The binder covers a broad surface of a phosphoribosyl transferase domain protein from Burkholderiaceae. Much of this surface is made of loops, with contributions from helices and strands, and it mixes aromatic side chains with exposed backbone and many charged groups.

Target sequence: MGYVPQVQQIANLVEYHNYWIDDGQGNRVVNPAFDGNCKMLLDLKRDTERGHNAAVTHFSREVEAFLAAHGVPPPNLQVLIAIVPSSKQGTWGAGLEKIASNLIRRNANFIDATRVLERTTTIQKLAAGGNRNQAVHQASIRIGNGGAKIAQKTILLLDDITTTGNSLIACADLLCRAGAATVMPLALGRTT

Starting binder, a helical miniprotein of 90 residues: MKKKLTKKEKKEERKKELKKEIKNYIHAMDMIDSEIGYRNYADGEFQKALAGEGPEILGKKLEDLNEQKKDYNYNLKQLIKAVKELKELS

In silico complex, binder last:
């Protein structure tokens, strides 16, 4: 294969806004832009949240609707589902794993590659932005079990909340280096 | 095609980069504070766990909080470094 793999532009379903904002007087107040989508994105992160399962259900449906509206998966084409791993070594987000599982269970053309990207060295969460954050992700994530199955494949790459897209870009680059033909990055929420 | 920068121009570019990094570290700290604040304020789940509602659940919540504080402190450490470097270039 001699062609260049394609990474599509990062798509997102909703905007994420911080719970606190500065009121211009040095006081921290609840952000009026923090809505139910923001709540569900936070509930998704940890299975100890009362709203966790509802958030999984909601975003599974929203991802399915988004993909269907864009013809994904196309008829007769398998699409592998992978997620951006968590910042802690050897972990993946509970909510993202459940969403990936729902996609795979509900459409035979979605193929499990959920854990193909592994966080090999725990990183601290960094401010979104700048090339240093991308390099940290690239240095701390590797293709793990099942990497051989991504060659020549189309990959849907999921993340929960993204800011600059550095983790998604780093993960997409790793998938392309492993031979993926196309990577479709999708974040559930994106900050400004 | 990148132009060759003078020593003075390289210094100004680094200062610009530092100001962007500082904004990003502050934003990360705000995001982490918002996650902690939402959990404690809006739901009360952490307070219930502290009141003895299940040691396994409390343990998981405390572990999550500890990791969030580690992430916050890392960003604060990077912020302090960036501010020091910016001051040295100013």
């Amino acid at each position: 294969m001699g062609y260049v793999p394609q990474v599509q532009q990062i798509a997102n379903l909703v905007e994420y806004h911080n719970y606190w904002i500065d009121d211009g007087q040095g006081n921290r107040v609840v952000n009026p832009a923090f809505d139910g989508n923001c709540k569900m994105l936070l509930d998704l992160k940890r299975d100890t949240e009362r709203g966790h399962n509802a958030a999984v259900t909601h975003f599974s449906r929203e991802v399915e609707a988004f993909l269907a509206a864009h013809g994904v998966p196309p008829p007769n084409l398998q699409v592998l589902i992978a997620i951006v791993p968590s910042s802690k070594q050897g972990t993946w987000g509970a909510g993202l794993e459940k969403i990936a599982s729902n996609l795979i269970r509900r459409n035979a053309n979605f193929i499990d590659a959920t854990r193909v990207l592994e966080r090999t060295t725990t990183i601290q969460k960094l401010a979104a932005g700048g090339n240093r954050n991308q390099a940290v992700h690239q240095a701390s994530i590797r293709i793990g079990n099942g990497g051989a199955k991504i060659a020549q494949k189309t990959i849907l790459l999921l993340d929960d909340i993204t800011t600059t897209g550095n983790s998604l870009i780093a993960c997409a680059d790793l998938l392309c280096r492993a031979g993926a033909a196309t990577v479709m990055p999708l974040a559930l929420g994106r900050t400004t | 095609m990148k132009k060759k920068l003078t020593k003075k121009e390289k210094k100004e570019e680094r200062k610009k980069e530092l100001k962007k990094e500082i904004k990003n570290y502050i934003h990360a700290m705000d995001m982490i504070d918002s996650e902690i604040g939402y959990r404690n304020y809006a739901d009360g789940e952490f307070q219930k766990a502290l009141a003895g509602e299940g040691p396994e659940i409390l343990g998981k919540k405390l572990e999550d909080l500890n990791e969030q504080k580690k992430d916050y402190n890392y960003n604060l450490k990077q912020l302090i470094k960036a501010v020091k470097e910016l001051k040295e270039l100013s």

Binder helix 1 runs from target R132 and A127, past target Y16, Y19 and W20, to target L42 and E49. Helix 2 meets target R50, and helix 3 lies against target R46, T48 and the loop around K125. Every structure and effect described here comes from computational prediction, and none is measured.

Each mutant is compared with the baseline, the best design up to that point. Residues belong to the binder unless marked as the target's.

## Mutant 1: positions 34 and 41

S34->I + Y41->W enlarges two helix 1 residues. S34 sits against target N18 and Y19 and hydrogen bonds to the backbone of target Y19 and W20, while Y41 leans on target Y19. Predicted binding is greatly reduced, and no reliable complex emerges. Isoleucine cannot supply serine's hydroxyl, a plausible cause, although the tryptophan may contribute.

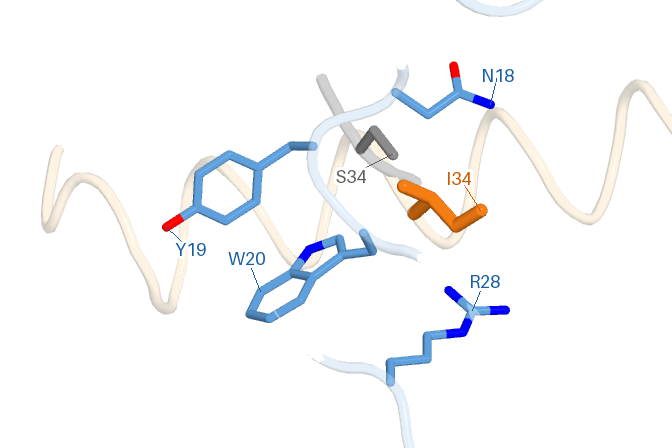
S34->I beside target N18, Y19 and W20, with the old side chain gray, the new one orange and target residues blue. These views use one predicted model apiece and draw its polar contacts as dashes; the text counts only contacts that most of the models share.

## Mutant 2: positions 21, 38 and 39

In E21->A + Y38->E + R39->E, the outgoing tyrosine nestles among target Y19, F34, K39 and L42, while E21 and R39 form salt bridges with target R132 and E49, respectively. The result is sharply reduced predicted binding, with the binder's placement uncertain. Putting a charge in a largely nonpolar site while removing both ion pairs probably costs too much.

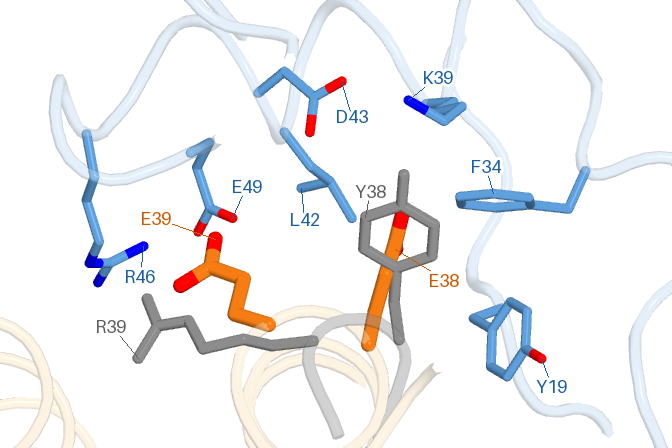
Y38->E + R39->E laid onto the baseline pose, near target Y19, F34, L42 and E49.

## Mutant 3: positions 24 and 43

N24->S + D43->S alters helix 1, where N24 touches target A127 and A128 and bonds to the latter's backbone. Binder D43 has no lasting partner. Predicted binding is improved, and both swaps enter the baseline. S24 rests against target R132, A28 gains target L126, and D64 bonds to target T48. A smaller residue at 24 may let the helix settle better.

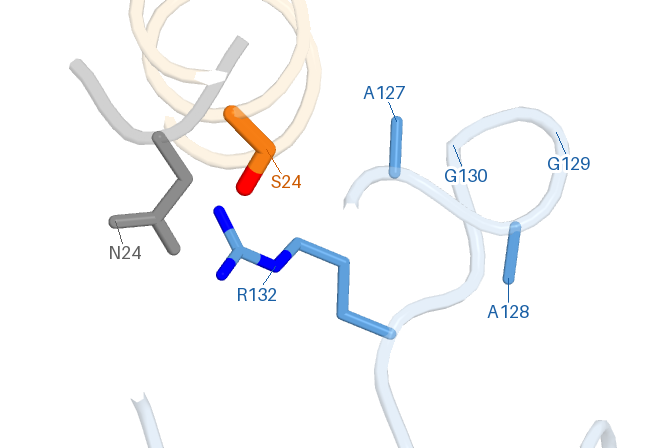
N24->S with target A127, A128 and R132.

## Mutant 4: positions 33, 34 and 74

D33->I + S34->V + Y74->H replaces the aspartate paired with target R28, the backbone-binding serine, and a helix 3 tyrosine lying on target Q124. Predicted binding is reduced by a wide margin. No dependable pose remains, and suspicion again falls on a branched, nonpolar residue at 34, here compounded by a lost charge at 33.

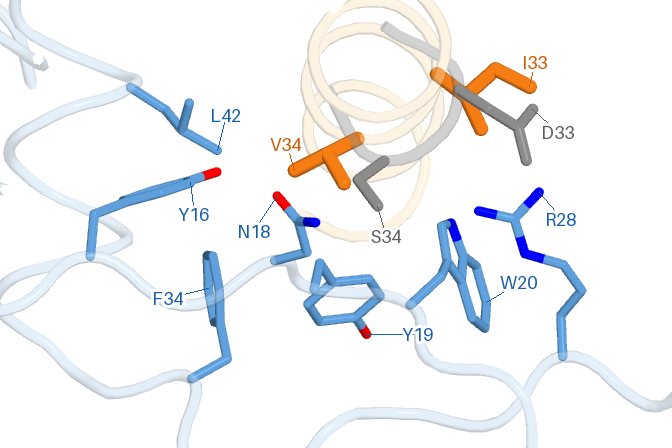
D33->I + S34->V near target N18, Y19, W20 and R28.

## Mutant 5: positions 31, 34 and 68

M31 lies on target Y16 and L126, S34 on target N18 and Y19, and Q68 on target R46. With M31->D + S34->N + Q68->L, predicted binding is strongly reduced. The binder cannot be placed with confidence. One possible burden is the cost of stripping water from an aspartate at methionine's nonpolar site.

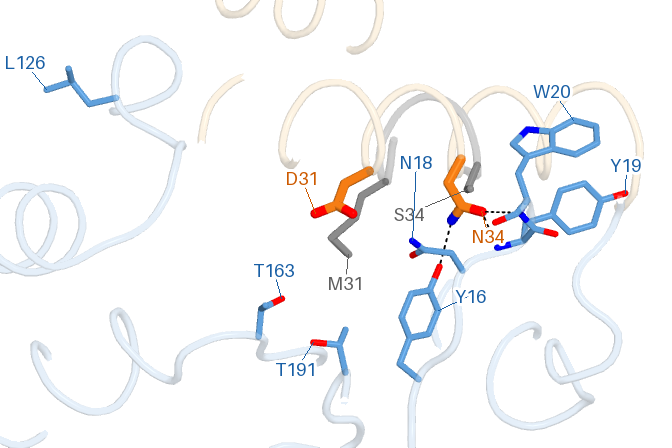
M31->D + S34->N among target Y16, N18, Y19 and L126.

## Mutant 6: positions 37 and 38

G37->F + Y38->I changes a glycine that grazes target Y19 and W20 and the tyrosine held by target Y19, F34, K39 and L42. This pair leaves predicted binding much reduced, without a credible pose. Phenylalanine may lack room, and isoleucine probably cannot match the tyrosine's reach.

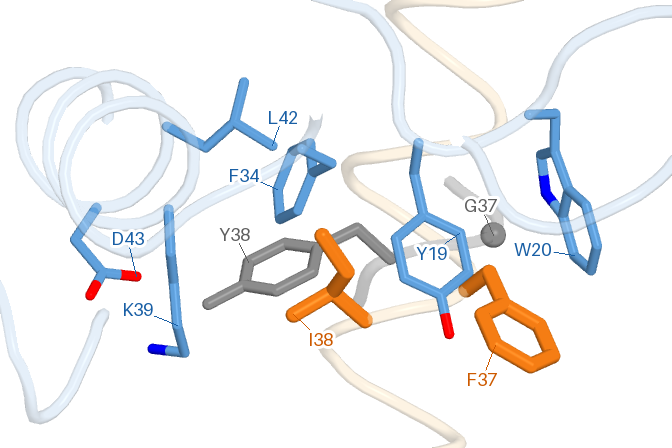
G37->F + Y38->I against target Y19, W20, F34 and L42.

## Mutant 7: positions 31, 44 and 87

Of the residues changed in M31->N + G44->K + K87->A, only M31 has steady partners, target Y16 and L126. Predicted binding is reduced. N31 hydrogen bonds to target N18, while the other two still make no steady contact, suggesting that the new bond does not repay the lost methionine packing.

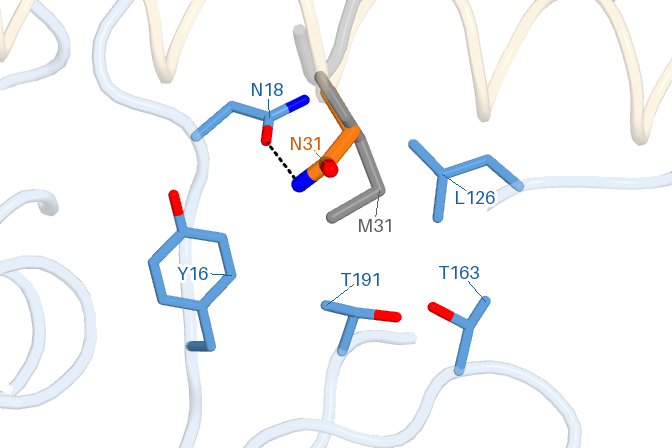
M31->N with target Y16, N18 and L126.

## Mutant 8: positions 27, 31 and 74

H27->S + M31->K + Y74->V involves a histidine that brushes target T163, the methionine on target Y16 and L126, and the tyrosine on target Q124. Here predicted binding is severely reduced. With no trustworthy pose to inspect, lost packing at 31 and 74 is only a tentative explanation.

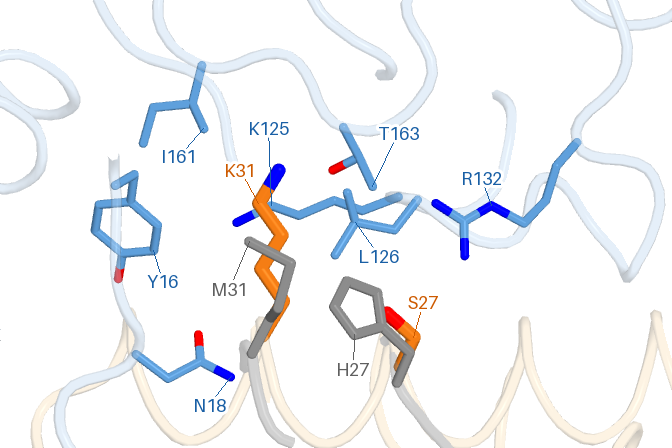
H27->S + M31->K laid onto the baseline pose, near target Y16, L126 and T163.

## Mutant 9: positions 21, 27 and 33

Before E21->S + H27->N + D33->Y, E21 touches target G130, H27 skims target T163, and D33 pairs with target R28. The swaps give reduced predicted binding. S21 and N27 hold nothing steadily, and Y33 lies against target W20 and R28. The ring's packing may be a poor exchange for a salt bridge.

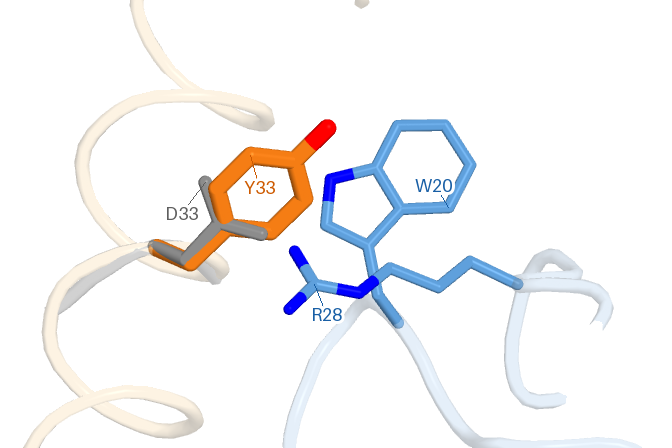
D33->Y beside target W20 and R28.

## Mutant 10: positions 31, 34 and 40

M31->R + S34->G + N40->M removes the methionine on target Y16 and L126, the serine bonded to the target backbone, and an asparagine without a regular partner. Predicted binding is essentially unchanged, and the baseline stays. R31 bonds to target T163 despite nearby target K45, G34 makes only glancing contact, and D30 gains a backbone hydrogen bond with target N18. These new bonds may offset the losses, with glycine too small to crowd the site.

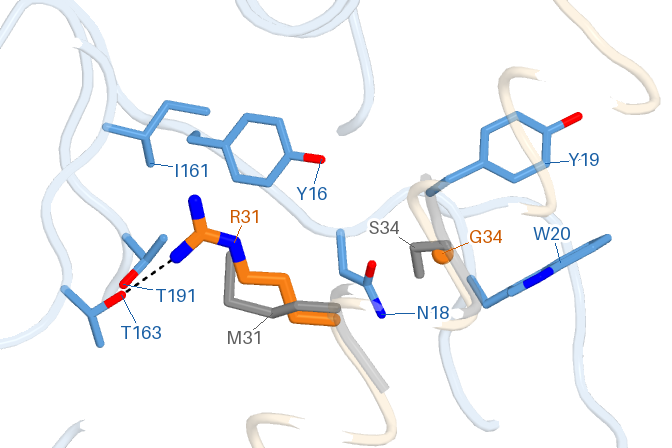
M31->R + S34->G near target Y16, N18, Y19 and T163.

## Mutant 11: positions 27, 31 and 64

H27->K + M31->N + D64->N changes the light contact with target T163, the packing on target Y16 and L126, and a helix 3 aspartate that pairs with target R46 and bonds to target T48. Predicted binding is reduced. K27 bonds to the backbone of target T192, N31 to target N18, and N64 to target R46 and T48. These bonds apparently fail to replace the nonpolar contact and the salt bridge.

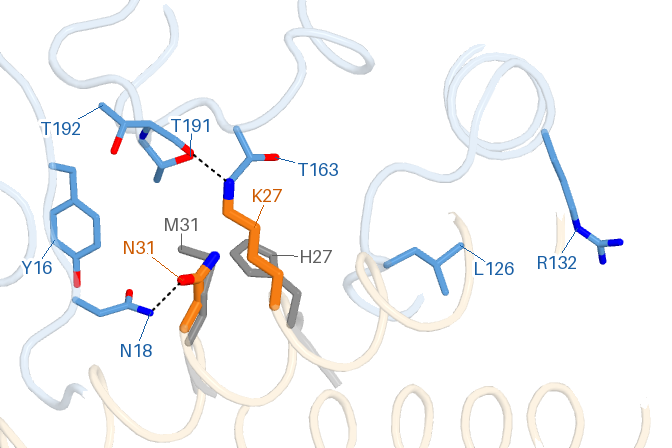
H27->K + M31->N with target Y16, N18, T163 and T192.

## Mutant 12: positions 24, 27 and 42

S24 rests on target R132, H27 just reaches target T163, and A42 has no stable contact. With S24->A + H27->K + A42->G, predicted binding is improved, and all three swaps are carried forward. A24 lightly meets target A127 and A128, K27 bonds to target T191, and the G42 backbone bonds to target Y19. Either new bond could explain the gain. The lysine's presence here also suggests that the previous mutant suffers from its other swaps.

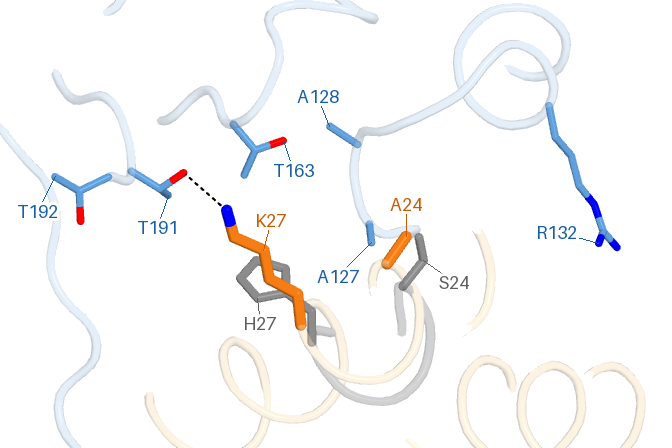
S24->A + H27->K near target A127, A128, R132 and T191.

## Mutant 13: positions 33, 38 and 45

D33->W + Y38->F + E45->W alters three polar contacts. In the new baseline, D33 engages target W20 and R28, Y38 also bonds to target D43, and E45 on helix 2 touches target E49 and bonds to the backbone of target R50. Predicted binding is greatly reduced. F38 keeps most of the ring's packing but loses target D43, W33 hardly engages, and W45 finds no steady partner. Aromatic bulk seems unable to stand in for these polar links.

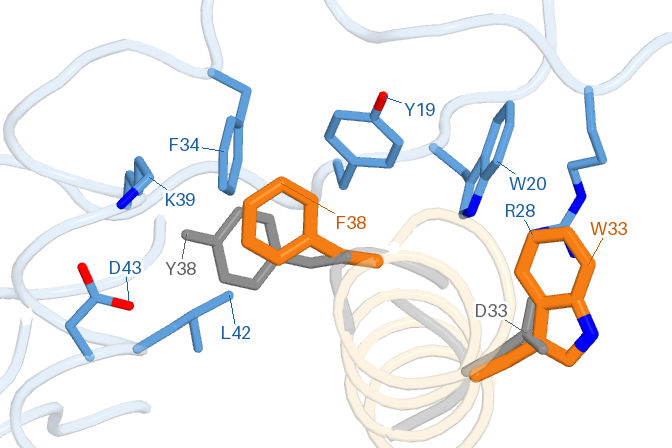
D33->W + Y38->F with target W20, R28, F34 and D43.

## Mutant 14: positions 21, 43 and 45

E21->K + S43->F + E45->L replaces residues in faint contact with target R132 and E49, respectively, and the glutamate bonded to target R50. The mutant shows steeply reduced predicted binding and no well-defined pose. Removing acids near two target arginines, and adding a lysine beside one, plausibly spoils the charge match.

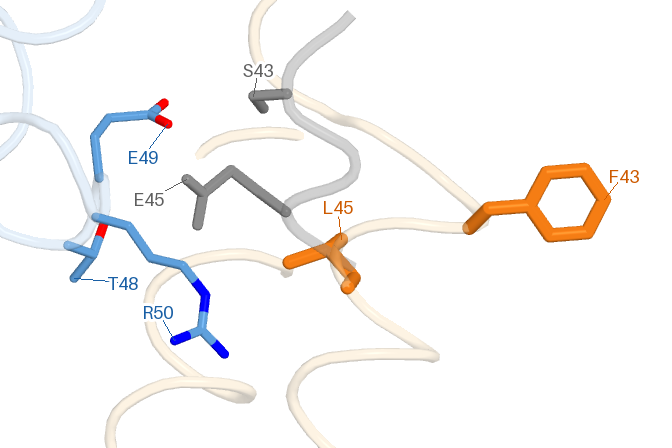
S43->F + E45->L laid onto the baseline pose, beside target T48, E49 and R50.

## Mutant 15: positions 25, 30 and 41

In Y25->Q + D30->I + Y41->V, the original Y25 grazes target A127 and R132, D30 brushes target N18, and Y41 lies on target W20. Predicted binding is reduced. Q25 bonds to target Q124, I30 remains marginal, and V41 still meets target W20. The smaller replacements for the tyrosines may cover less surface, but the contacts give no clear cause.

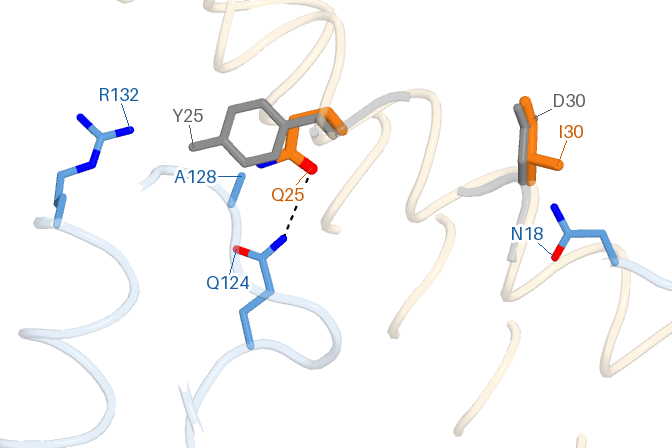
Y25->Q + D30->I near target N18, Q124 and R132.

## Mutant 16: positions 21, 64 and 68

E21->D + D64->Q + Q68->L shortens the acid that skims target R132 and changes two helix 3 residues resting on target R46, where D64 also forms a salt bridge. Predicted binding is improved, making this mutant the baseline. D21 forms a salt bridge with target R132, Q64 stays against target R46 and bonds to target T48, and L68 has no steady contact. The new polar links probably help, as may the return of M31 to target Y16.

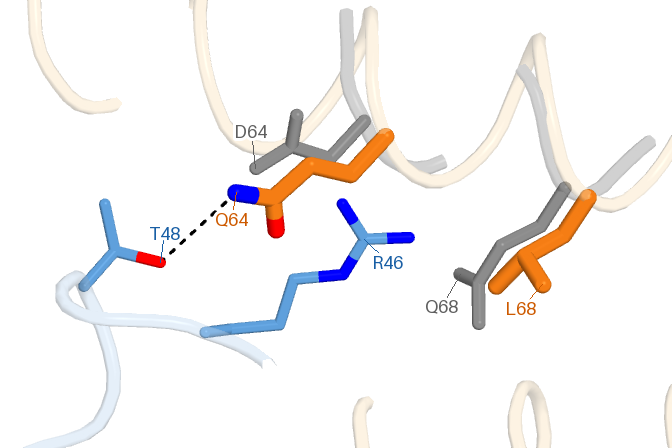
D64->Q + Q68->L beside target R46 and T48.

## Mutant 17: positions 31, 34 and 45

M31 now lies on target Y16, T163 and T191, while S34 and E45 retain their bonds to the target backbone. M31->D + S34->N + E45->S leaves predicted binding reduced. N34 preserves the bonds to target Y19 and W20, and S45 bonds to target E49, but D31 only brushes target N18, and K27 loses target T191. Lost packing at 31 is a likely contributor.

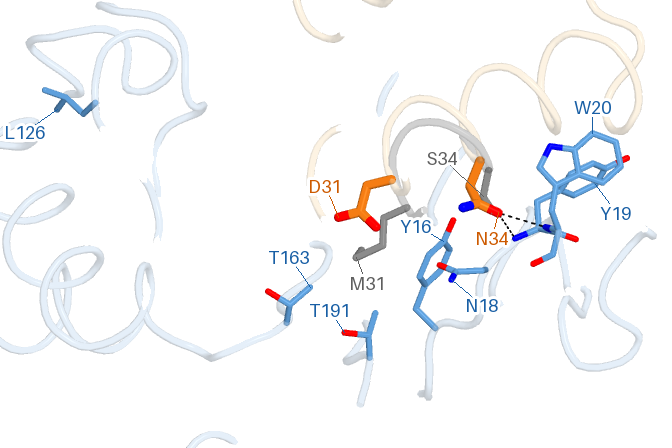
M31->D + S34->N among target Y16, N18, W20 and T191.

## Mutant 18: positions 39 and 64

R39->L + Q64->M makes two polar residues nonpolar. R39 lies along target L42 and R46, bonds to the former's backbone and pairs with target E49, while Q64 meets target R46 and T48. The outcome is reduced predicted binding. Both new side chains touch only target R46, so relief of the repulsion between arginines apparently does not cover the lost polar bonds.

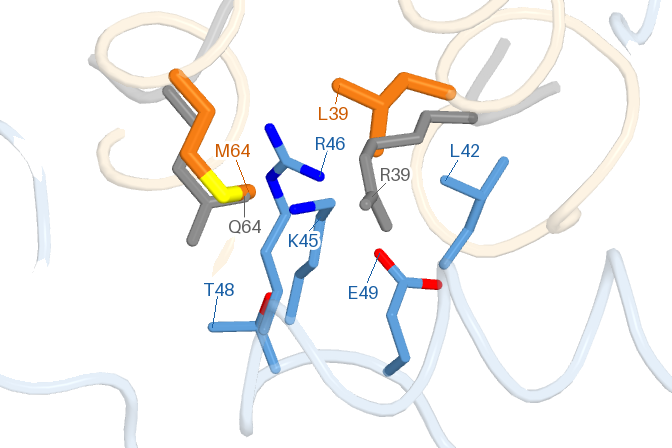
R39->L + Q64->M with target L42, R46, T48 and E49.

## What the target asks of a binder

The best design is mutant 16, whose predicted binding is greatly improved over the start. Relative to that sequence it carries E21->D + N24->A + H27->K + A42->G + D43->S + D64->Q + Q68->L.

Final sequence: MKKKLTKKEKKEERKKELKKDIKAYIKAMDMIDSEIGYRNYGSGEFQKALAGEGPEILGKKLEQLNELKKDYNYNLKQLIKAVKELKELS

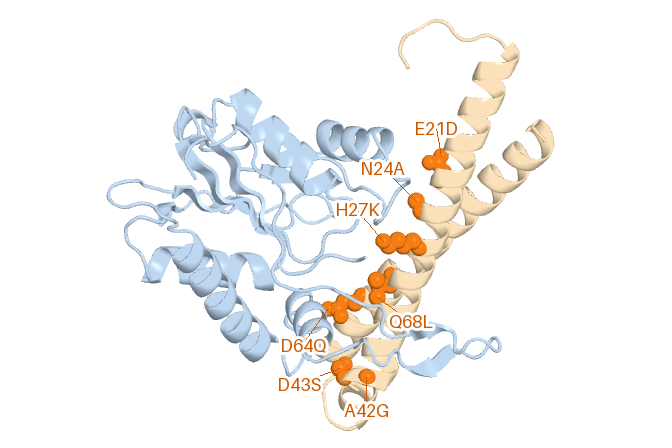
The whole final complex, with the target pale blue, the binder pale orange and side chains that differ from the start as orange spheres.

Because every mutant combines swaps, preferences at single positions are inferences. The predictions favor an interface carried by helix 1. They favor tyrosine at 38, with its ring among target Y19, F34, K39 and L42 and its hydroxyl toward target D43, and serine at 34 against the backbone of target Y19 and W20. At 31 they favor methionine, packed on target Y16, although arginine is tolerated in a mutant that also has glycine at 34.

Around this center, the favored residues are aspartates at 21 and 33 for target R132 and R28, arginine at 39 for target E49, and glutamate at 45 for the backbone of target R50. Lysine at 27 and glutamine at 64 offer hydrogen bonds to target T191 and T48, and small residues suit 24 and 42. The predictions disfavor branched nonpolar residues at 34, short polar ones at 31, and trading the polar links at 33, 39 and 45 for hydrophobic bulk.